# Recognition of RsfS by a series of nanobody variants

The target was the bacterial ribosomal silencing factor RsfS.

Target sequence: MTEEDAYKTARQVVEYALTKKAQDIWLMHIGHLSSIADYFVICQGDSEVQVRAIADAIVDGMQDEGVQVWHREGYDYLHWVLLDYVDVVVHVFHKDTRPFYGLERLWGDAEKEIFSE

Starting nanobody sequence: QVQLQESGGGLVQPGSSLRLSCAASGFSFRLYNMHWVRQAPGKGPEWVSIIENYLGDTNYATSVKGRFSISRDNPSKTLYLQMNSLRPEDSAVYYCAREPFGDGVDYEKGEFPYRGQGTQVTVSS

Modelled complex:
Amino acid sequence: MTEEDAYKTARQVVEYALTKKAQDIWLMHIGHLSSIADYFVICQGDSEVQVRAIADAIVDGMQDEGVQVWHREGYDYLHWVLLDYVDVVVHVFHKDTRPFYGLERLWGDAEKEIFSE
Amino acid sequence: QVQLQESGGGLVQPGSSLRLSCAASGFSFRLYNMHWVRQAPGKGPEWVSIIENYLGDTNYATSVKGRFSISRDNPSKTLYLQMNSLRPEDSAVYYCAREPFGDGVDYEKGEFPYRGQGTQVTVSS
Repeated sequence: MTEEDAYKTARQVVEYALTKKAQDIWLMHIGHLSSIADYFVICQGDSEVQVRAIADAIVDGMQDEGVQVWHREGYDYLHWVLLDYVDVVVHVFHKDTRPFYGLERLWGDAEKEIFSE
Repeated sequence: QVQLQESGGGLVQPGSSLRLSCAASGFSFRLYNMHWVRQAPGKGPEWVSIIENYLGDTNYATSVKGRFSISRDNPSKTLYLQMNSLRPEDSAVYYCAREPFGDGVDYEKGEFPYRGQGTQVTVSS
């Protein structure tokens, strides 16, 4: 079942984000609310350098697992990086740009898991 | 890189219908709100319509509400604008535009840096 595989992918993404000390990580189940993806992973870094490091850790780590990113966006500005893994969509925000009341509030009914170190 | 290509414009008489298409590539089309914007000669850009990515909700400028219908097909990465009951004042170059994430762009002023080359719609007798 692709949703179970998507959850495993989302959890792997969280593990790689934590290796670069990503903060306020939210794993959100949205598949029952929308057909655009099964899960969102939302996290933040304190600086553009850390946002890049988090995004790179995810892309490189998932590639080592044999999972290729479909599309990636936002690398030229590093305030909102999007990594599209089809069933899992990853959002890496700069702390100053994270629309906390945007994505989290838009999907307020979504089941979520929160991770921090 | 973001690419948007509009098509389907033409010269038509008042009361006619046209359907515009926009082929998208180079980004995750399904994850973005998409807009139609138009610009008549000698005028600033005018926002026409939005279709949202999450639930597909739509909205329209008052001048076109009830006559135009925006839609999208995420598998084919295509945005559409069905234009019915066309009037001479609808004559413009029509652009499809991707809404950027969180970069401070003011959509009410027609600031859409990710847009195509446009397709000309001319409504005259």

All structures and binding effects described here were computed, and would need to be confirmed by experiment.

## CDR1 and the acidic strand residues

The first candidate carried S28D in CDR1 of the nanobody (numbered sequentially along the chain). In the starting design, which served as the first lead, Ser28 hydrogen-bonded to target Asp84 and, through its backbone, to target Glu73. For the S28D variant, predicted binding deteriorated. No reliable arrangement of the complex emerged, so new contacts could not be assigned. A plausible cause was the replacement of a hydrogen-bond donor by a carboxylate beside acidic target residues.

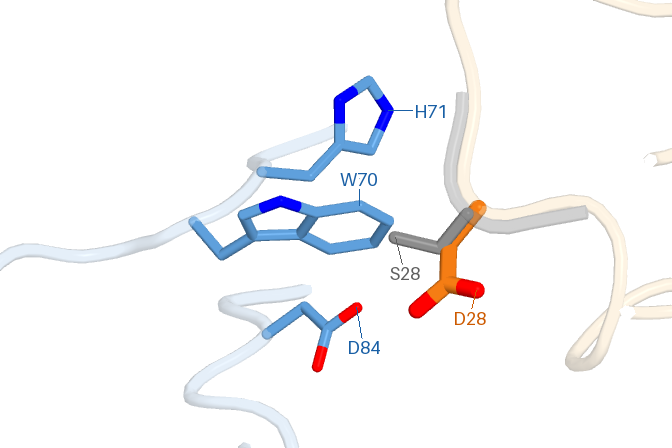
The S28D substitution beside target Trp70, His71 and Asp84, with the old side chain in gray, the new one in orange and target residues in blue. Dashes in these pictures mark polar contacts in a single prediction; a bond that most other predictions lack is treated as absent in the text.

Y32W enlarged the binder's Tyr32, which lay against target Glu73 and hydrogen-bonded to it. The model suggested that Y32W left affinity about where it was, and the substitution was not kept. Tryptophan still rested on Glu73 but lacked the hydrogen bond, implying that the bond was dispensable or that the larger ring compensated for it.

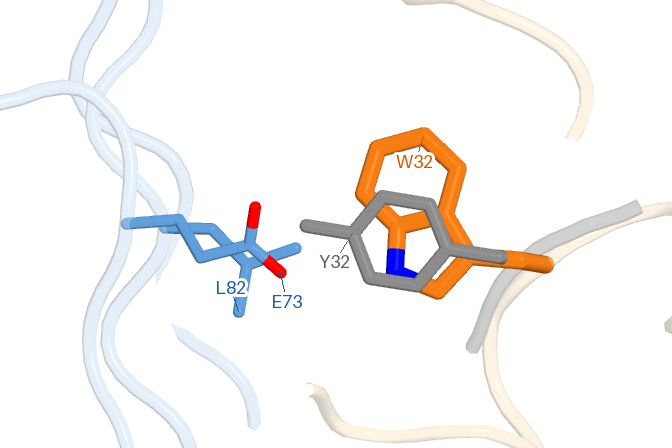
The Y32W substitution with target Glu73 and Leu82.

R30N shortened and neutralized the binder's Arg30, which formed a salt bridge with target Asp84 and hydrogen-bonded to the backbone of target Ile36 and Val86. With R30N included, the binder was expected to underperform the current lead. It could not be placed on the target with confidence. Asparagine can donate hydrogen bonds, but it probably lacked the reach and charge to engage the acid and the neighboring loops together.

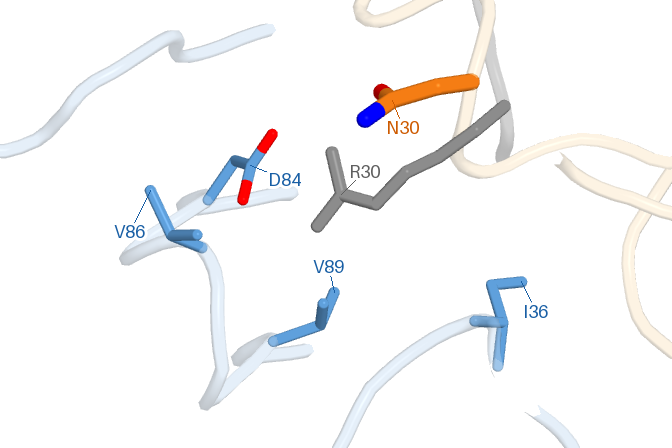
The R30N substitution with target Ile36, Asp84, Val86 and Val89.

S28K put a long, positively charged side chain in place of the binder serine that bonded to target Glu73 and Asp84. The prediction was that S28K weakened binding. The geometry of the complex was left uncertain. Although lysine might seem a natural partner for these acids, both charges had now fared poorly here, suggesting that the size and hydrogen-bond geometry of serine mattered more than charge complementarity.

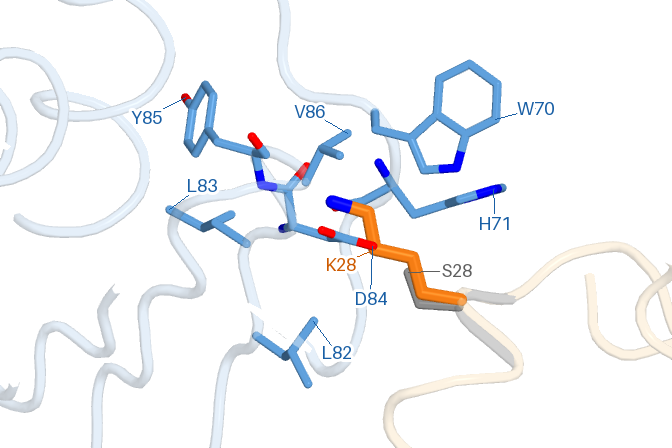
The S28K variant laid onto the lead's pose, near target residues including Trp70, His71 and Asp84.

## CDR3, CDR1 and the face of the strands

P100S replaced a CDR3 proline that had no consistent contact with the target. In this case, computed binding stayed about where it was. Serine likewise found no regular partner, although the backbone of the binder's Gly102 gained a hydrogen bond to target Tyr101. Releasing the proline constraint may have let the loop adjust, but no net benefit was apparent and the lead kept Pro100.

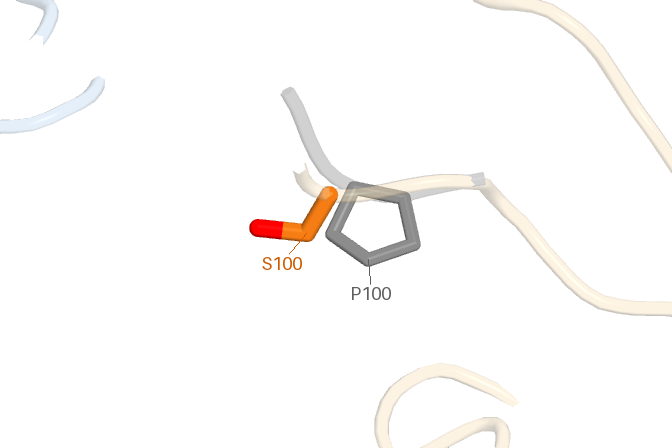
The P100S substitution, with no target residue close enough to be drawn.

R30W exchanged the binder arginine that linked target Asp84 with the backbone of Ile36 and Val86 for a bulky aromatic residue. For this variant, modelled binding deteriorated. The calculation gave no dependable binding mode. An indole offers ample surface but no positive charge, and bulk was apparently no substitute for the polar interactions of a guanidinium group.

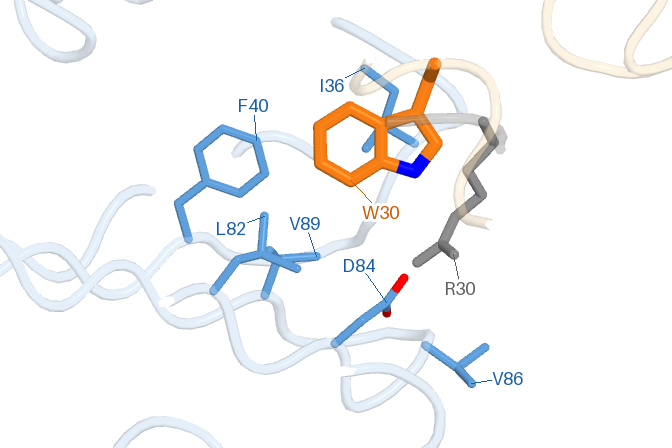
The R30W substitution among target residues including Ile36, Phe40, Asp84 and Val86.

F101K introduced a charge in CDR3, where the binder's Phe101 had rested against target Trp80. The model suggested that F101K left affinity lower than before. The position of the lysine could not be established. The likely cost was the loss of a hydrophobic contact with the tryptophan, together with the penalty for moving an ammonium group out of water.

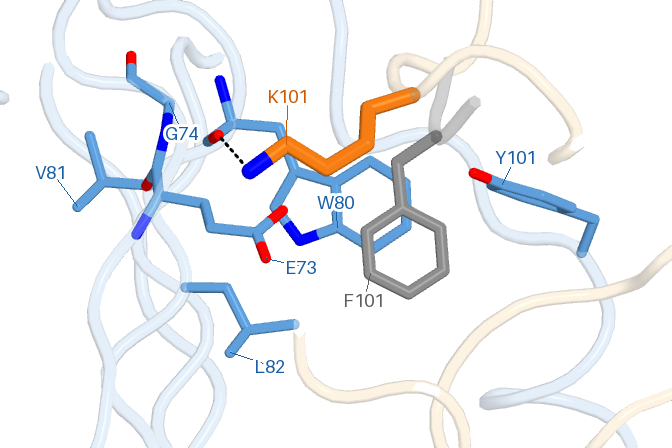
The F101K substitution near target residues including Glu73, Trp80 and Leu82.

S28H placed an imidazole ring where the binder's serine hydroxyl had bonded to target Asp84. A binder carrying S28H was predicted to fall short of the current lead. No well-defined complex was obtained. Since histidine can also form hydrogen bonds, the difficulty was more plausibly its size, or the position in which it held its donor group.

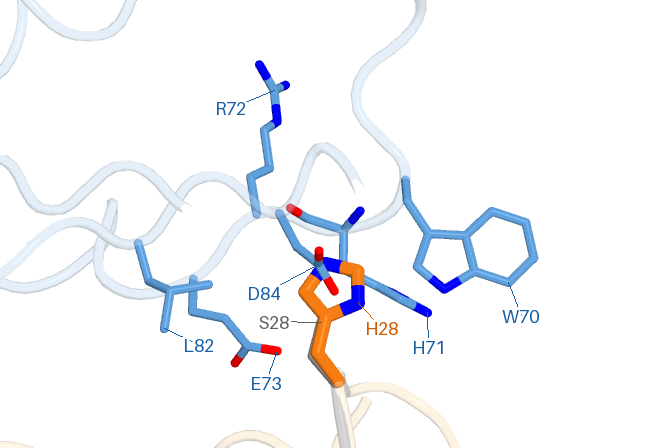
The S28H variant laid onto the lead's pose, near target residues including His71, Glu73 and Asp84.

R30G removed the side chain through which the binder reached target Ile36, Val86 and Asp84. The computed estimate was that R30G weakened binding. Again, the nanobody had no convincing placement. Glycine could hardly have crowded the site, so the simplest explanation shared with asparagine and tryptophan was the loss of the arginine's interactions, perhaps compounded here by a more flexible loop.

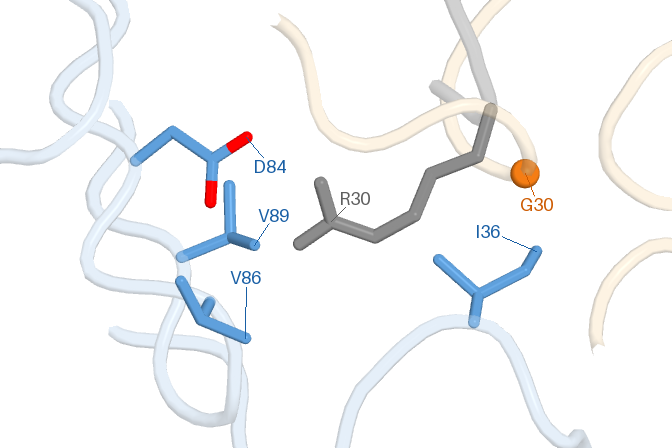
The R30G substitution with target Ile36, Asp84, Val86 and Val89.

## The CDR2 rim and the patch around target Leu82

L55Q made a CDR2 position polar. The binder's Leu55 had only grazed target Leu33. When it came to L55Q, predicted binding remained much the same, and the lead was unchanged. Glutamine brushed target Leu33 and Ser34. In this pose the position seemed to lie at the rim of the interface, where either side chain could remain largely in water.

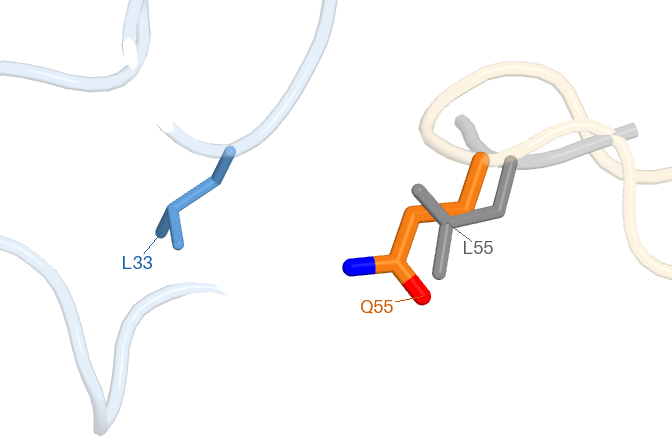
The L55Q substitution beside target Leu33.

S28H/L31K combined the histidine already tried at Ser28 with a lysine in place of the binder's Leu31, which nestled among target Ile36, Leu82, Asp84 and Val89. For the double variant, binding was predicted to deteriorate. Its contacts could not be read with any assurance. A charge in this mostly aliphatic patch was probably unfavorable, but S28H had been detrimental alone, so the contribution of L31K remained unknown.

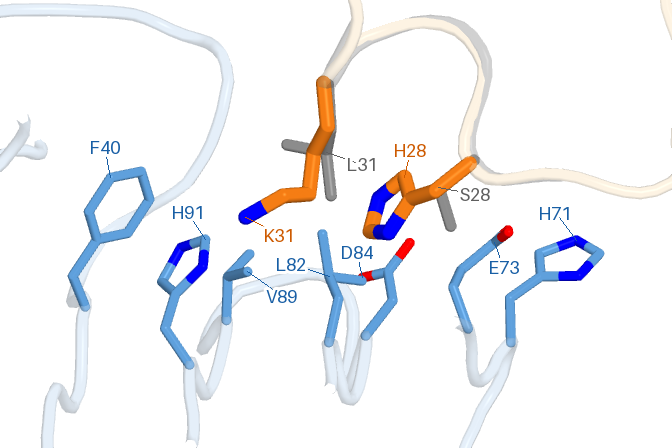
The S28H/L31K variant laid onto the lead's pose, near target residues including His71, Leu82, Asp84 and Val89.

L31E changed the same binder leucine on its own, placing an acid in its largely nonpolar surroundings. The model put the affinity of L31E below that of the current lead. It offered no trustworthy structure for the complex. Glutamate would probably have been poorly solvated beside target Leu82 and Val89, and repelled by target Asp84.

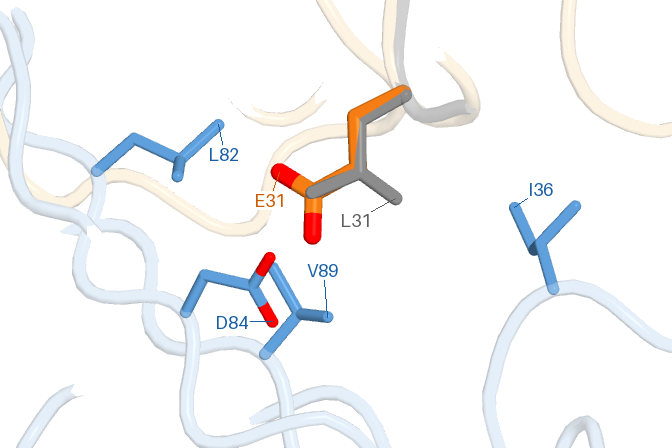
The L31E substitution with target Ile36, Leu82, Asp84 and Val89.

L31H/G102I put histidine in that patch and added a branched side chain at the binder's Gly102, which had made only glancing contact with target Trp80. With both included, the binder was expected to underperform the current lead. Its orientation on the target was unresolved. Histidine may have been too polar for the patch, or isoleucine may have disturbed CDR3, and the effects could not be separated. The starting design remained the lead.

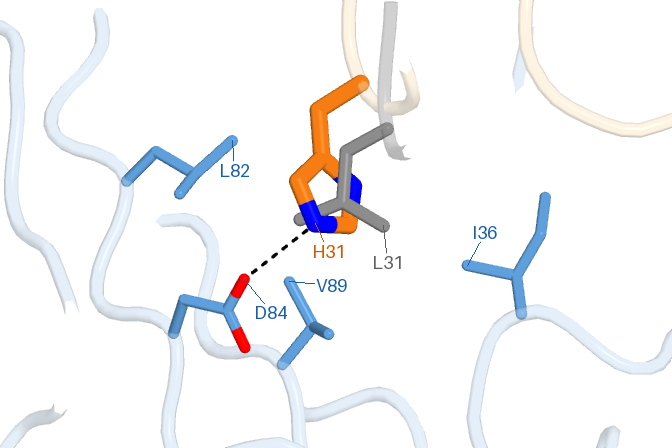
The L31H substitution of this pair, with target Ile36, Leu82, Asp84 and Val89.

## The surfaces around target Trp80 and Trp107

Y32F/F101W removed the hydroxyl from the binder's Tyr32, the hydrogen-bonding partner of target Glu73, and enlarged the binder's Phe101, which leaned on target Trp80. The prediction was that Y32F/F101W strengthened binding greatly, and this candidate became the current lead.

Phe32 now lay against target His71 and Glu73. Trp101 spread across target Glu73, Trp80 and Leu82 and hydrogen-bonded to the backbone of Trp80. The nanobody also shifted on the target: its Ser28 met His71 and its Leu55 met Leu106, while its Leu31 lost contact with Ile36. Broader coverage of the strands and the altered seating may together have accounted for the gain, but neither substitution could be credited individually.

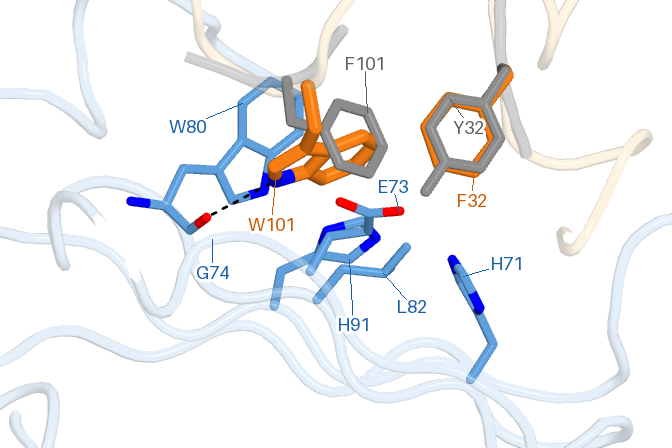
The Y32F/F101W substitutions, with the previous binder laid onto the new pose, near target residues including His71, Glu73, Trp80 and Leu82.

L55R/W101Y was built on this new lead, in which the binder's Leu55 touched the helical target residues Leu106 and Trp107, and its Trp101 covered target Glu73, Trp80 and Leu82. For this pair, computed binding got worse, and neither substitution was retained.

Arg55 traded the hydrophobic contacts for a salt bridge with target Asp109. The binder's new Tyr101 preserved the contacts of tryptophan, also touched target Gly74 and made a further hydrogen bond to Trp80. Elsewhere, binder Leu31 regained target Ile36, but binder Ser28, Phe32 and Tyr54 lost their packing against target His71, Glu73 and Ile36, respectively. The added polar interactions apparently did not repay the lost packing, although either substitution could have been responsible.

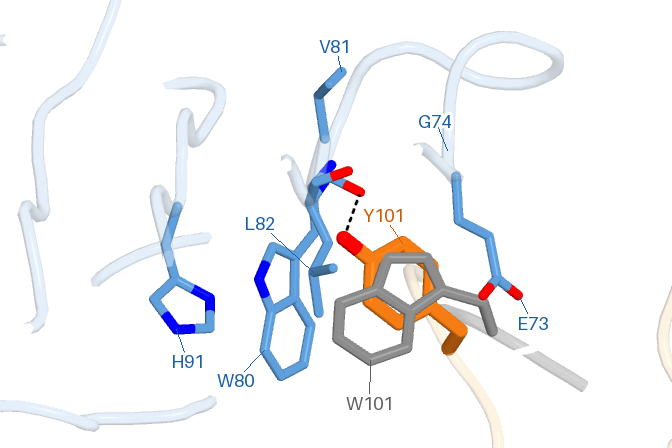
The W101Y substitution of this pair, near target residues including Glu73, Gly74, Trp80 and Leu82.

L55F replaced the binder leucine beside target Leu106 and Trp107 with an aromatic residue. For the L55F variant, predicted binding improved, and it became the current lead. Phenylalanine had the same partners as leucine, so the gain presumably came from a better fit of its broad ring against them. A preference for nonpolar surface was compatible with the earlier tolerance of glutamine, which had been tested before the shift brought this position against Leu106.

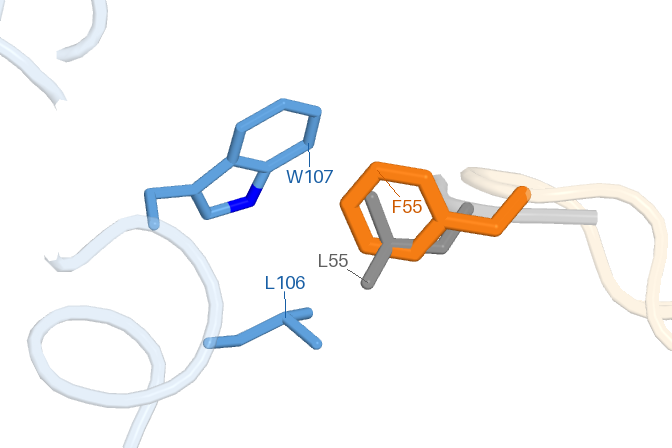
The L55F substitution with target Leu106 and Trp107.

## The strands bearing target Glu73 and Asp84

W101L put a smaller, aliphatic residue in place of the binder tryptophan that contacted target Glu73, Trp80 and Leu82 and bonded to the Trp80 backbone. The model suggested that W101L left affinity higher than before, and the substitution was carried forward. Leucine touched the same residues without the hydrogen bond, so the contacts alone did not explain the improvement. It may have fitted with less strain. In this background, neither an aromatic ring nor that bond appeared necessary.

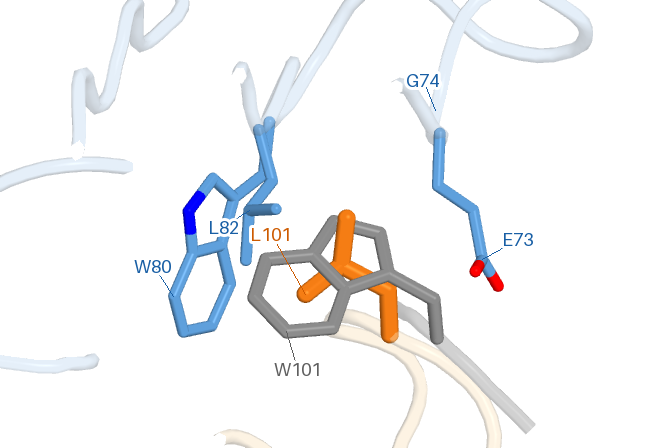
The W101L substitution with target Glu73, Gly74, Trp80 and Leu82.

S28V introduced a small, branched hydrocarbon at the binder's Ser28, which by now lay against target His71 while still hydrogen-bonding to target Asp84. With S28V included, the binder was predicted to fall far behind the current lead, so serine was retained. No credible bound structure was found. Valine could not bond to Asp84, and its branching may have crowded a site that had also disfavored the other, larger replacements for serine.

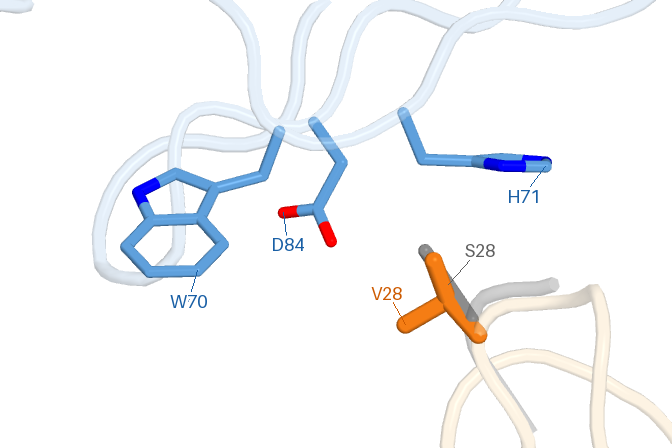
The S28V substitution with target Trp70, His71 and Asp84.

## The interface as a whole

The best design differed from the start by Y32F/L55F/F101L. It was predicted to bind far better than the starting nanobody, and its interface was modelled with moderate confidence.

Final nanobody sequence: QVQLQESGGGLVQPGSSLRLSCAASGFSFRLFNMHWVRQAPGKGPEWVSIIENYFGDTNYATSVKGRFSISRDNPSKTLYLQMNSLRPEDSAVYYCAREPLGDGVDYEKGEFPYRGQGTQVTVSS

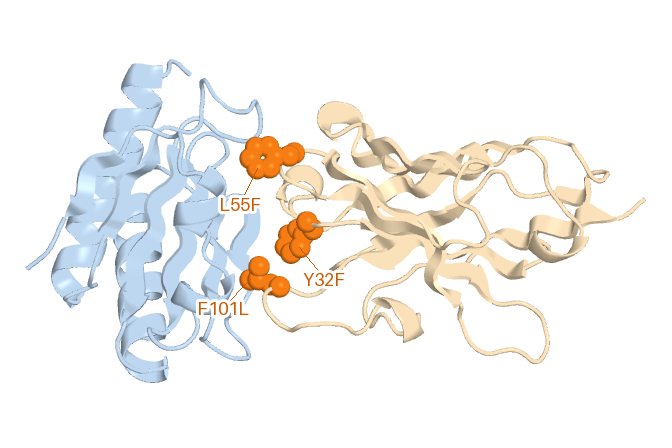
The whole final complex, with the target in pale blue, the binder in pale orange and the side chains changed by Y32F/L55F/F101L as orange spheres.

The predictions favored a binder with a precise polar anchor at target Asp84. Binder position 28 called for the small hydroxyl side chain of serine, and position 30 for an arginine able to pair with the acid and reach the backbone of target Ile36 and Val86. Beside them, binder Leu31 supplied an aliphatic partner for target Leu82 and Val89. Other binder contacts were present but never tested individually: Arg98 formed a salt bridge with target Glu73, Tyr54 lay among target Ile36, Phe40, Leu106 and Trp107, and the Gly102 backbone bonded to target Tyr101.

Around the anchor, the predictions favored well-fitting hydrophobic side chains on the binder: phenylalanine at 55 against target Leu106 and Trp107, and leucine in preference to tryptophan at 101 against target Trp80 and Leu82. At 32, an aromatic ring over target Glu73 served without a hydrogen bond. The changes to avoid, on this evidence, were replacing Ser28 or Arg30, introducing a charge at 31 or 101 and, more tentatively, giving up hydrophobic packing for extra polar bonds.